# Working through a minibinder against a histidine phosphatase family protein, one mutation at a time

The target is a histidine phosphatase family protein from Roseibacillus; the sequence shown may be one domain of it.

Target sequence: MELFLVRHGKAEDIAPDRTDAGRRLTSKGWKQARAVGRLLVELGHSPDLVLSSPRERARETAAGILHAAALPEQPVVQEWLDFHLHPETVMAELAALPAELERVVLVGHEPSFSALVNWLLGAEAGYCEMKKAALAHFQLAPPSRQGALLKMLVPPRVLIG

Starting binder sequence: MTPEEYLAELEELARTSGPRQRRVFAIVVQYASVIKYGGLSDEERAAVAEEIKQLIEKYRALQ

Folding the sequences together gives this model.
Amino acid sequence: MELFLVRHGKAEDIAPDRTDAGRRLTSKGWKQARAVGRLLVELGHSPDLVLSSPRERARETAAGILHAAALPEQPVVQEWLDFHLHPETVMAELAALPAELERVVLVGHEPSFSALVNWLLGAEAGYCEMKKAALAHFQLAPPSRQGALLKMLVPPRVLIG
Amino acid sequence: MTPEEYLAELEELARTSGPRQRRVFAIVVQYASVIKYGGLSDEERAAVAEEIKQLIEKYRALQ
């Protein structure tokens, strides 16, 4: 499995409905999401599945990735990608996916995505940081902590270029 | 049949859906999440099972 971890793009500070869950991407956040999608296609990693947290900014990031990859599907919302993500739950859910889904994108949040990256590397917290719209690529053979190989960690300024 | 049993049938159908395979698998993953995390009542589970059954009929007819 090729796993792609994407921290959602830059979001507005206040939602129209004044909730955290309703905070939307800025214009810059949309550019970041599309840049991720374009990079994945250029690298030959066009996604088979894009999973998102239920937060609006994550769903919008996932939609921007799909649109830039010219994929007609909608983001698939997964509650286990929301705040308080547990790394072992993530691995169990990835292992339960159909094997035909080889390239999987997860769109989520801090601090959980940095914690997940460090956990996959066998490290304690604080060694790797995921900035907004950053992309981490792991090869999982199989979907497990022991099978994880970090292929790439890309900051957002490289994606926008 | 349970919603889980219908979902397994839809997943198997996805494997033979050709250009629609990715779309059918995305639906399978979405319903798997609803069944597992949705806290569904018995009535809601029966409604989900019927929805998946209708999707199976739809995508089988497109084969």

Every structure and every outcome below is computed, a judgement of how good the predicted interface looks, and nothing here has been tested at the bench.

## 1. Arg15Glu

Arg15 sits on the binder's first helix. In the starting design it packed against the target's Glu100 and formed a salt bridge with it. The mutation swapped this positive side chain for a negative one.

Relative to the best design so far, which was still the starting design, Arg15Glu made the binder a much poorer predicted binder of the target. It was not carried forward. The model no longer placed the complex reliably, so there are no new contacts to read. The likely reason is charge: Glu15 would face the target's Glu100, like against like.

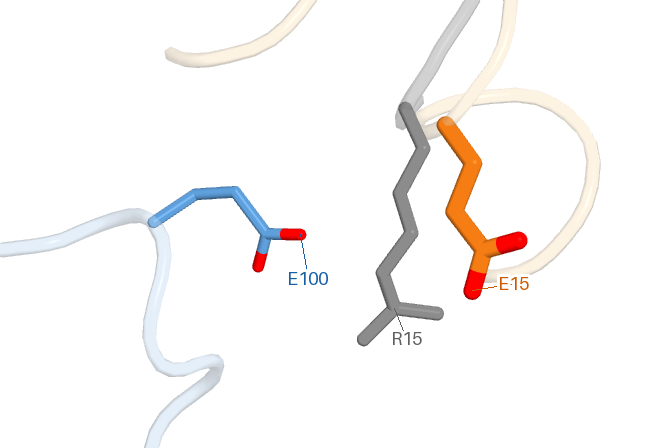
Close-up of Arg15Glu, with the old side chain in gray, the new one in orange and the target's Glu100 in blue. Only one of the repeated predictions is pictured each time, with dashes for its possible hydrogen bonds; a bond that most other predictions lack is treated as absent in the text.

## 2. Phe25Lys

Phe25 is on the binder's second helix, where it packed against the target's Pro98, Glu100 and Leu101. The mutation replaced a flat, greasy aromatic ring with a long, charged chain.

With Phe25Lys engineered into the binder, the target was predicted to find it a far looser partner, so the starting design stayed in place. Again the prediction gave no trustworthy arrangement of the two chains. Lysine probably could not replace the hydrophobic contact that the ring had made with Pro98 and Leu101.

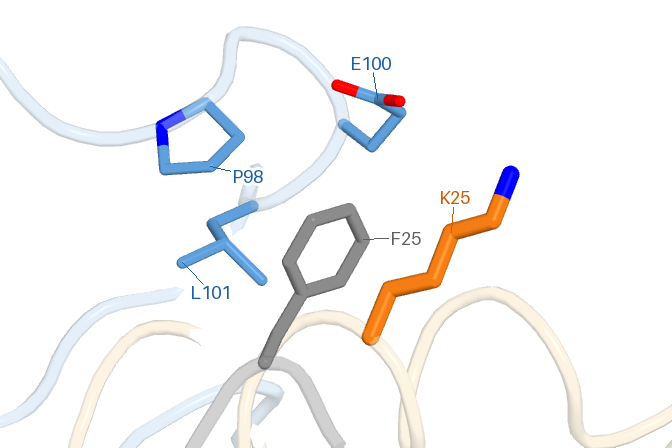
Close-up of Phe25Lys, with the target's Pro98, Glu100 and Leu101.

## 3. Arg15Gln

This trial went back to Arg15, the binder residue paired with the target's Glu100. Glutamine is polar like arginine, but shorter and uncharged, so this tested removing the positive charge without reversing it.

Summary line: Arg15Gln and predicted binding to the target. Direction: sharply downward. The mutation was dropped. No dependable pose came back, so the fate of the Glu100 contact can't be seen directly. A neutral side chain can't form a salt bridge, which probably accounts for at least part of the loss.

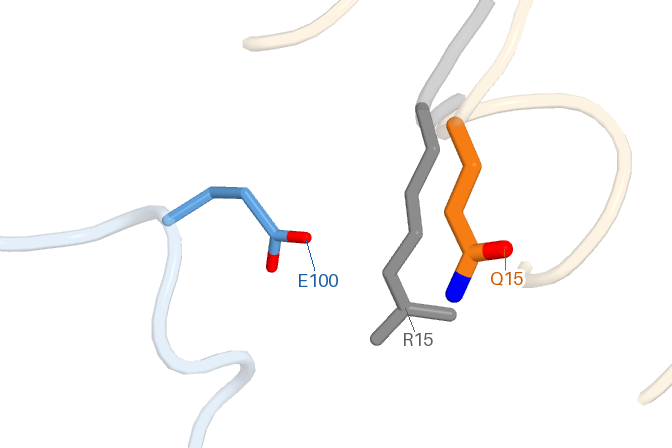
Close-up of Arg15Gln, with the target's Glu100.

## 4. Glu11Asp

Glu11, on the binder's first helix, packed against the target's Pro98. Aspartate keeps the negative charge but is one carbon shorter.

Relative to the best design so far, Glu11Asp made the binder a poorer predicted binder of the target, and it was not kept. Asp11 had only a marginal contact with Pro98. Elsewhere, the binder's Arg22 stopped packing against the target's Glu73. The shorter side chain probably gave up reach toward Pro98, though the change at Arg22 may also have mattered.

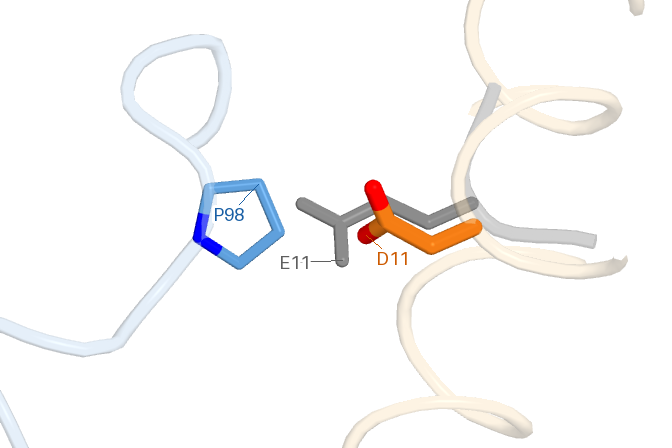
Close-up of Glu11Asp, with the target's Pro98.

## 5. Ala32Arg

Ala32 is on the binder's second helix and had no steady contact with the target. The mutation put a long, positively charged side chain where there had been only a methyl group.

With Ala32Arg engineered in, the target was predicted to find the binder a tighter partner. This became the best design so far, and the later trials build on it. The side chain of Arg32 formed a hydrogen bond to the backbone of the target's Ala96. The likely gain is simple: a long polar side chain could make a bond that alanine's could not.

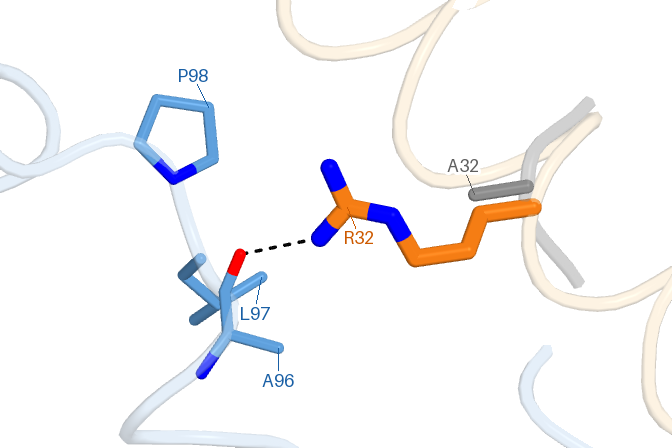
Close-up of Ala32Arg, with the target's Ala96, Leu97 and Pro98.

## 6. Gln30Thr

Gln30, on the binder's second helix, made only a glancing contact with the target's Val76. Threonine is smaller and branched, but still polar.

Summary line: Gln30Thr and predicted binding to the target. Direction: downward. The design with Arg32 stayed the best. Thr30 had the same slight contact with Val76 as Gln30 did, so the contacts don't explain the drop, and I wouldn't build a rule on it.

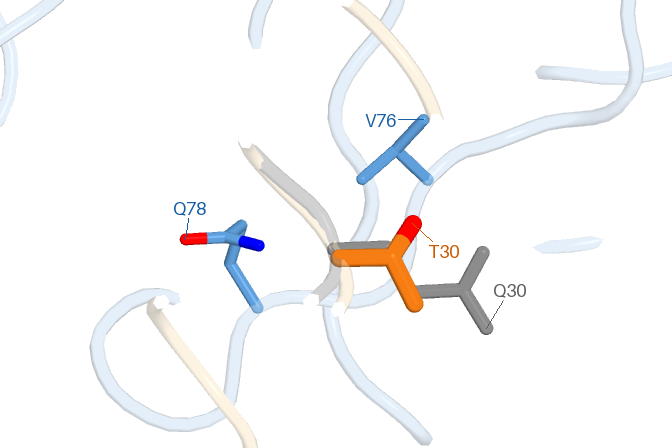
Close-up of Gln30Thr, with the target's Val76 and Gln78.

## 7. Arg32Phe

This trial took the newly added Arg32, whose side chain was hydrogen-bonded to the backbone of the target's Ala96, and replaced it with a bulky aromatic residue.

Relative to the best design so far, Arg32Phe made the binder a much poorer predicted binder of the target, and Arg32 was kept. The hydrogen bond to Ala96 was gone, and Phe32 made only slight contact with the target's Glu93. The phenylalanine side chain can't form that kind of hydrogen bond, and a greasy ring probably gained little beside a charged glutamate.

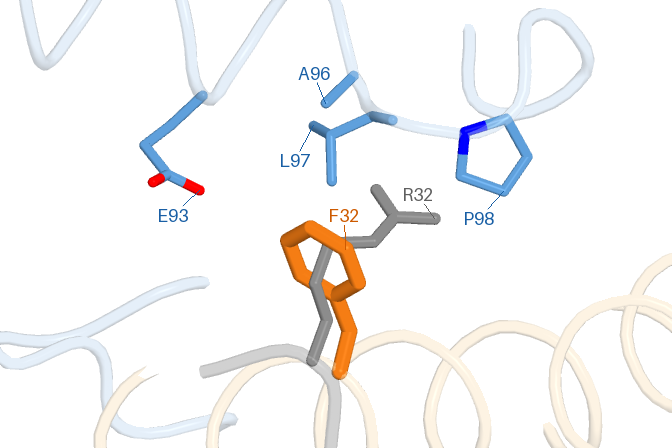
Close-up of Arg32Phe, with the target's Glu93, Ala96, Leu97 and Pro98.

## 8. Phe25Tyr

Phe25 still packed against the target's Pro98, Glu100 and Leu101. Tyrosine keeps the aromatic ring and adds a hydroxyl, a far gentler change than the lysine tried earlier.

With Phe25Tyr engineered in, the target was predicted to find the binder a looser partner, so Phe25 stayed. Tyr25 kept all three packing contacts and even added a hydrogen bond to Glu100. The binder's Gln30 also gained a hydrogen bond to the backbone of the target's Val77. However, the binder's Arg15 no longer packed against Glu100. Perhaps the added hydroxyl disturbed that pairing, but the contacts alone don't settle it.

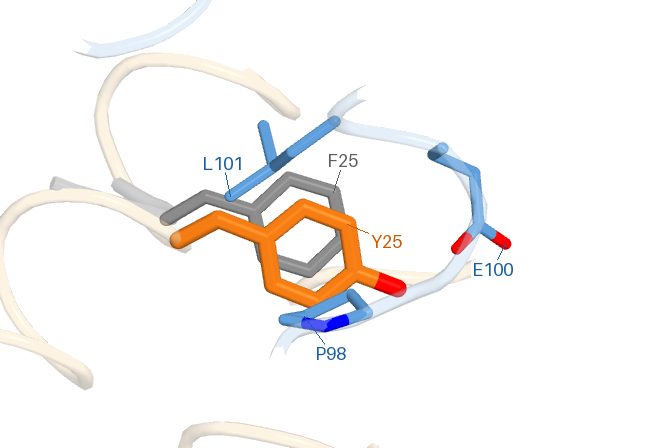
Close-up of Phe25Tyr, with the target's Pro98, Glu100 and Leu101.

## 9. Glu11Asn

Glu11 packed against the target's Pro98, as before. Asparagine is shorter than glutamate and also uncharged.

Summary line: Glu11Asn and predicted binding to the target. Direction: none. It was level with the best design so far and did not replace it. Asn11 had only a faint contact with Pro98, much like Asp11 in the earlier trial, which fared worse in the design without Arg32. So the weakened contact with Pro98 can't by itself explain what happens at this position.

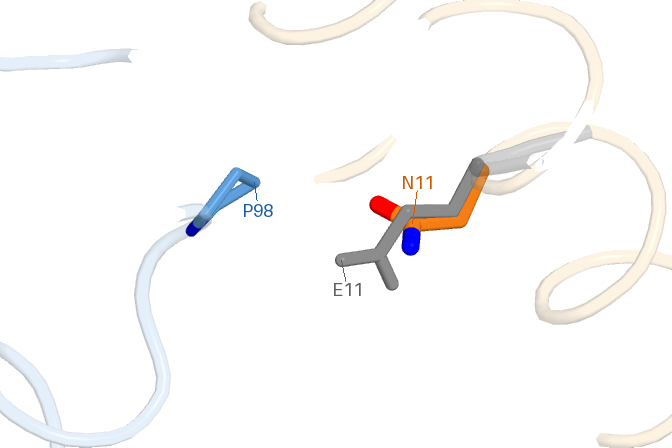
Close-up of Glu11Asn, with the target's Pro98.

## 10. Ser33Asn

Ser33, on the binder's second helix, only grazed the target's Val77, Gln78 and Glu79. Asparagine is also small and polar, but its side chain is longer and ends in an amide.

Relative to the best design so far, Ser33Asn made the binder a much better predicted binder of the target. It was carried forward together with Arg32. The side chain of Asn33 formed hydrogen bonds to the backbone of both Val77 and Glu79, and packed against Gln78. The binder's Arg22 also gained a salt bridge with the target's Glu73. The likely reason is that the amide suits an exposed stretch of polar backbone.

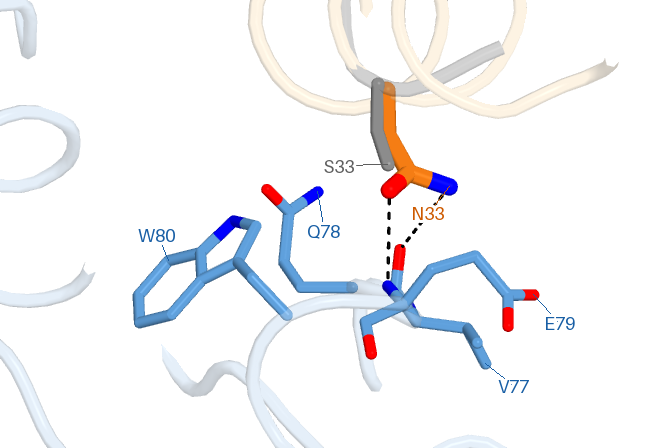
Close-up of Ser33Asn, with the target's Val77, Gln78, Glu79 and Trp80.

## 11. Arg32Phe

This is the same mutation as in trial 7, now made in the design that also carries Asn33. Here Arg32 both hydrogen-bonded to the backbone of the target's Ala96 and packed against that residue.

With Arg32Phe engineered in, the target was predicted to find the binder a far looser partner, and Arg32 stayed once more. This time no reliable pose was returned. The repeat suggests that the need for a polar side chain here does not depend on whether residue 33 is serine or asparagine.

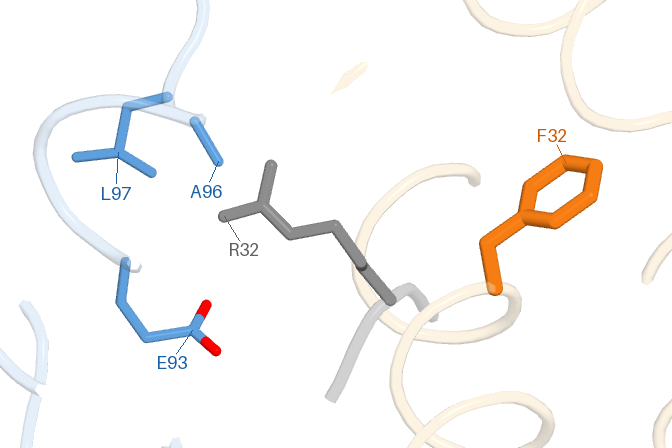
Close-up of Arg32Phe, the variant laid onto the earlier design's pose, with the target's Glu93, Ala96 and Leu97.

## 12. Val29Ile

Val29, on the binder's second helix, packed against the target's Leu49 and Leu97, and its backbone hydrogen-bonded to the target's Gln78. Isoleucine is one carbon larger and just as hydrophobic.

Summary line: Val29Ile and predicted binding to the target. Direction: none. Valine was retained. Ile29 kept every contact and added packing against Pro98, while the binder's Glu11 lost its own packing there. That looks like an exchange of one contact for another, which would fit the level result.

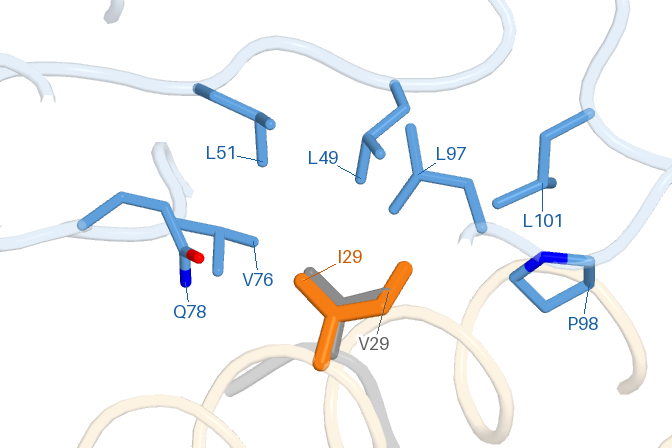
Close-up of Val29Ile, with the target's Leu49, Leu51, Val76, Gln78, Leu97, Pro98 and Leu101.

## 13. Arg22Pro

Arg22, on the binder's second helix, packed against the target's Asp48 and formed a salt bridge with Glu73. Proline has no charge, and it often disrupts helices.

Relative to the best design so far, Arg22Pro made the binder a poorer predicted binder of the target, and it was rejected. Pro22 had no steady contact with the target. Losing a positive charge that faced two acidic residues is the likely cause, though strain in the helix could have contributed.

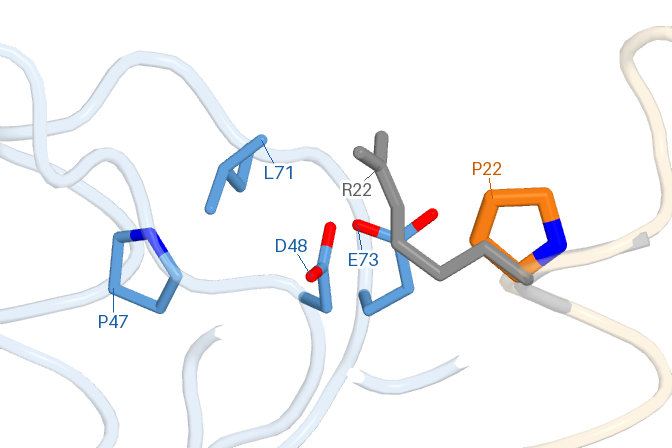
Close-up of Arg22Pro, with the target's Pro47, Asp48, Leu71 and Glu73.

## 14. Glu11Ala

Glu11 packed against the target's Pro98. Alanine cuts the side chain back to a methyl group.

With Glu11Ala engineered in, the target was predicted to find the binder a looser partner, so Glu11 remained. Ala11 had no steady contact with the target, and the binder's Arg32 lost its hydrogen bond to the backbone of Ala96. The short side chain probably can't reach Pro98, but the change at Arg32 means that loss can't take all the blame.

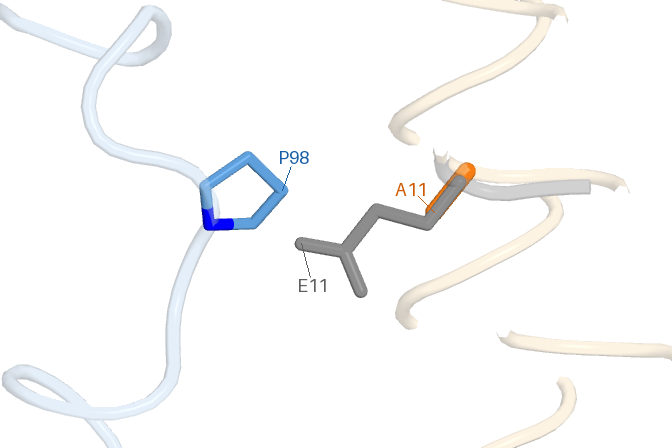
Close-up of Glu11Ala, with the target's Pro98.

## 15. Tyr37Phe

Tyr37, on the binder's second helix, packed against the target's Glu79, Trp80 and Glu93, and hydrogen-bonded to Glu93. Phenylalanine keeps the ring and removes only the hydroxyl.

Summary line: Tyr37Phe and predicted binding to the target. Direction: none. The best design so far kept its tyrosine. Phe37 held all three packing contacts and lost only the hydrogen bond. This suggests that the aromatic ring does most of the work here.

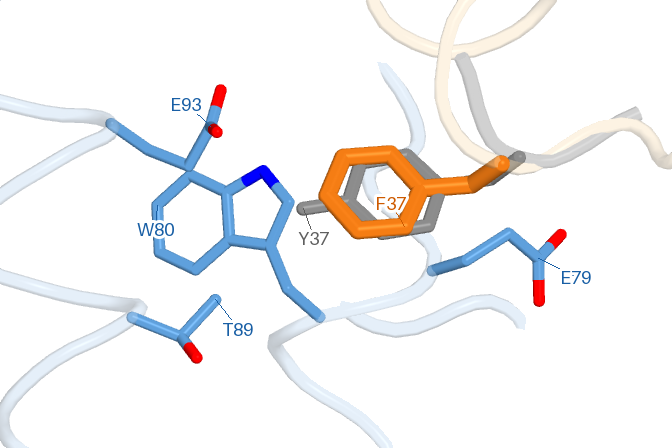
Close-up of Tyr37Phe, with the target's Glu79, Trp80, Thr89 and Glu93.

## 16. Asn33Tyr

Asn33 was making two side-chain hydrogen bonds to the target's backbone, at Val77 and Glu79, and packing against Gln78. Tyrosine can also hydrogen-bond, but it is much bulkier.

Relative to the best design so far, Asn33Tyr made the binder a much poorer predicted binder of the target, and Asn33 stayed. Tyr33 packed against Gln78 and Glu79, but both hydrogen bonds were gone. The binder's Val29 lost its backbone hydrogen bond to Gln78, and Tyr37 stopped packing against Glu79. The ring was probably too large for this spot and disturbed its neighbors.

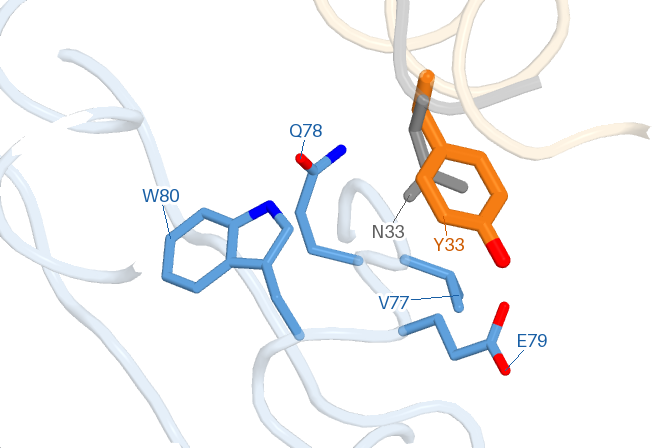
Close-up of Asn33Tyr, with the target's Val77, Gln78, Glu79 and Trp80.

## 17. Asn33Val

The same asparagine was replaced again, this time with valine, which is compact but purely hydrophobic.

With Asn33Val engineered in, the target was predicted to find the binder a far looser partner, and the mutation was discarded. The prediction did not settle on a believable complex. Valine's side chain can't form hydrogen bonds, so those to Val77 and Glu79 had no replacement, which is the likely problem.

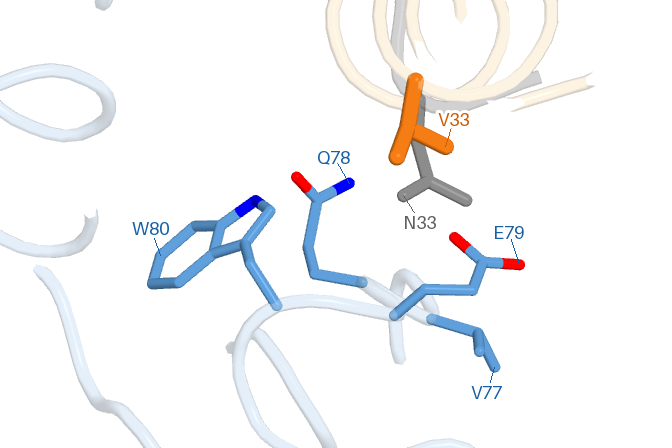
Close-up of Asn33Val, with the target's Val77, Gln78, Glu79 and Trp80.

## 18. Arg32Val

Arg32 was hydrogen-bonded to the backbone of the target's Ala96 and packed against it. Valine is hydrophobic like the phenylalanine tried before, but much smaller.

Summary line: Arg32Val and predicted binding to the target. Direction: sharply downward. Arg32 was kept. The model offered no pose firm enough to interpret. Since a small and a large hydrophobic residue both failed here in the predictions, lost polarity seems a likelier cause than size.

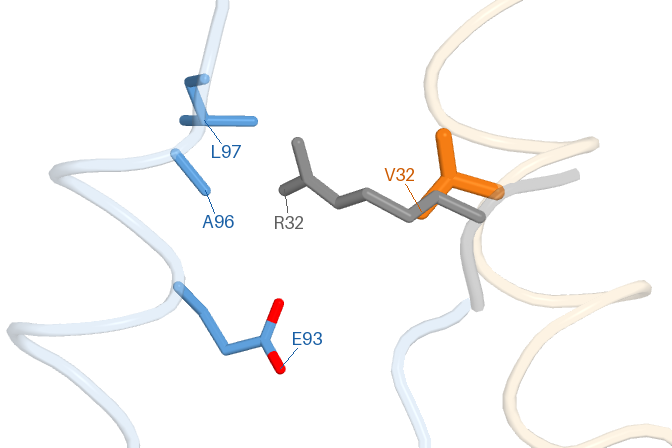
Close-up of Arg32Val, with the target's Glu93, Ala96 and Leu97.

## 19. Arg15Met

Arg15 still packed against the target's Glu100 and formed its salt bridge. Methionine is long and flexible, but uncharged.

Relative to the best design so far, Arg15Met made the binder a poorer predicted binder of the target, and it was not adopted. Met15 made only slight contact with Glu100. Length without positive charge was probably not enough to hold an acidic partner.

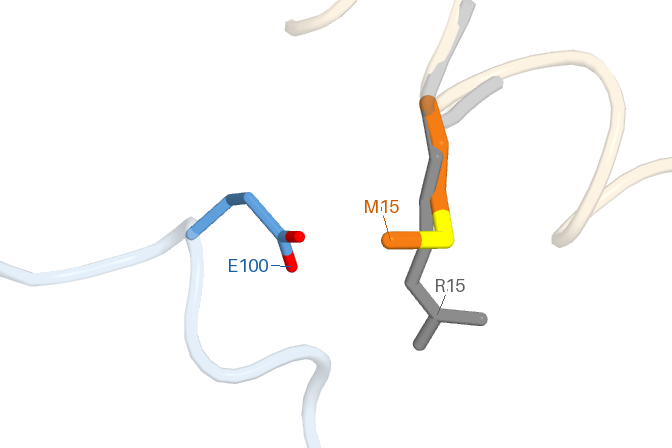
Close-up of Arg15Met, with the target's Glu100.

## The overall best design

The best design overall is the starting binder with Ala32Arg + Ser33Asn. It was predicted to be a much better binder than the start, with a confident modelled interface.

Final binder sequence: MTPEEYLAELEELARTSGPRQRRVFAIVVQYRNVIKYGGLSDEERAAVAEEIKQLIEKYRALQ

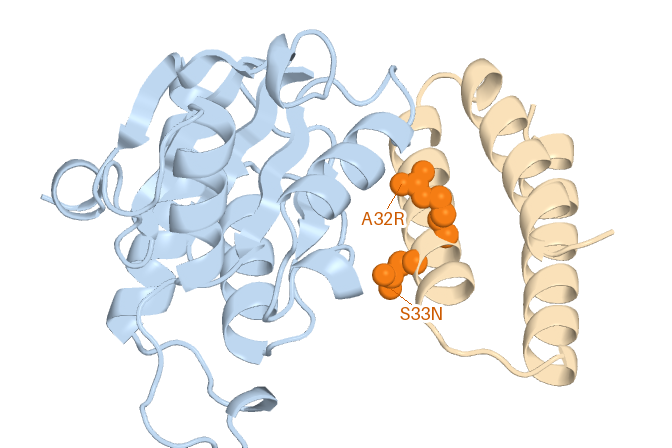
The whole final complex, with the target in pale blue, the binder in pale orange, and the side chains that differ from the start shown as orange spheres.

## What this target wants from a binder

The predictions favor a second helix that carries most of the interface, with the first helix helping at the target's Pro98 and Glu100.

The clearest lesson is at binder positions 32 and 33, which face backbone groups of the target. Arginine at 32 was favored over alanine, phenylalanine and valine. Asparagine at 33 was favored over serine, tyrosine and valine. Both spots seem to want a polar side chain that can reach the backbone, and at 33 it should also be compact. Avoid hydrophobic residues at either one.

Position 15 wants a positive charge opposite the target's Glu100: glutamate, glutamine and methionine were all predicted to be worse. Position 22 also appears to suit arginine, near the target's Asp48 and Glu73, but only proline was tried there, so charge and helix effects can't be separated.

Position 25 wants a plain aromatic ring against Pro98 and Leu101. Lysine was predicted to do great harm, and even tyrosine's extra hydroxyl came with a loss. Position 37 also wants a ring, against Trp80, but there the hydroxyl looks optional. Position 29 accepts either valine or isoleucine against Leu49 and Leu97.

Position 11 is less clear. Glutamate and asparagine were predicted to be equivalent, while aspartate and alanine were worse, and these were tried in different versions of the design. Keeping glutamate is the cautious choice. Gln30 is also best left alone, though the contacts don't say why. Lys36 formed a salt bridge with the target's Glu93 but was never varied, so its importance is still open.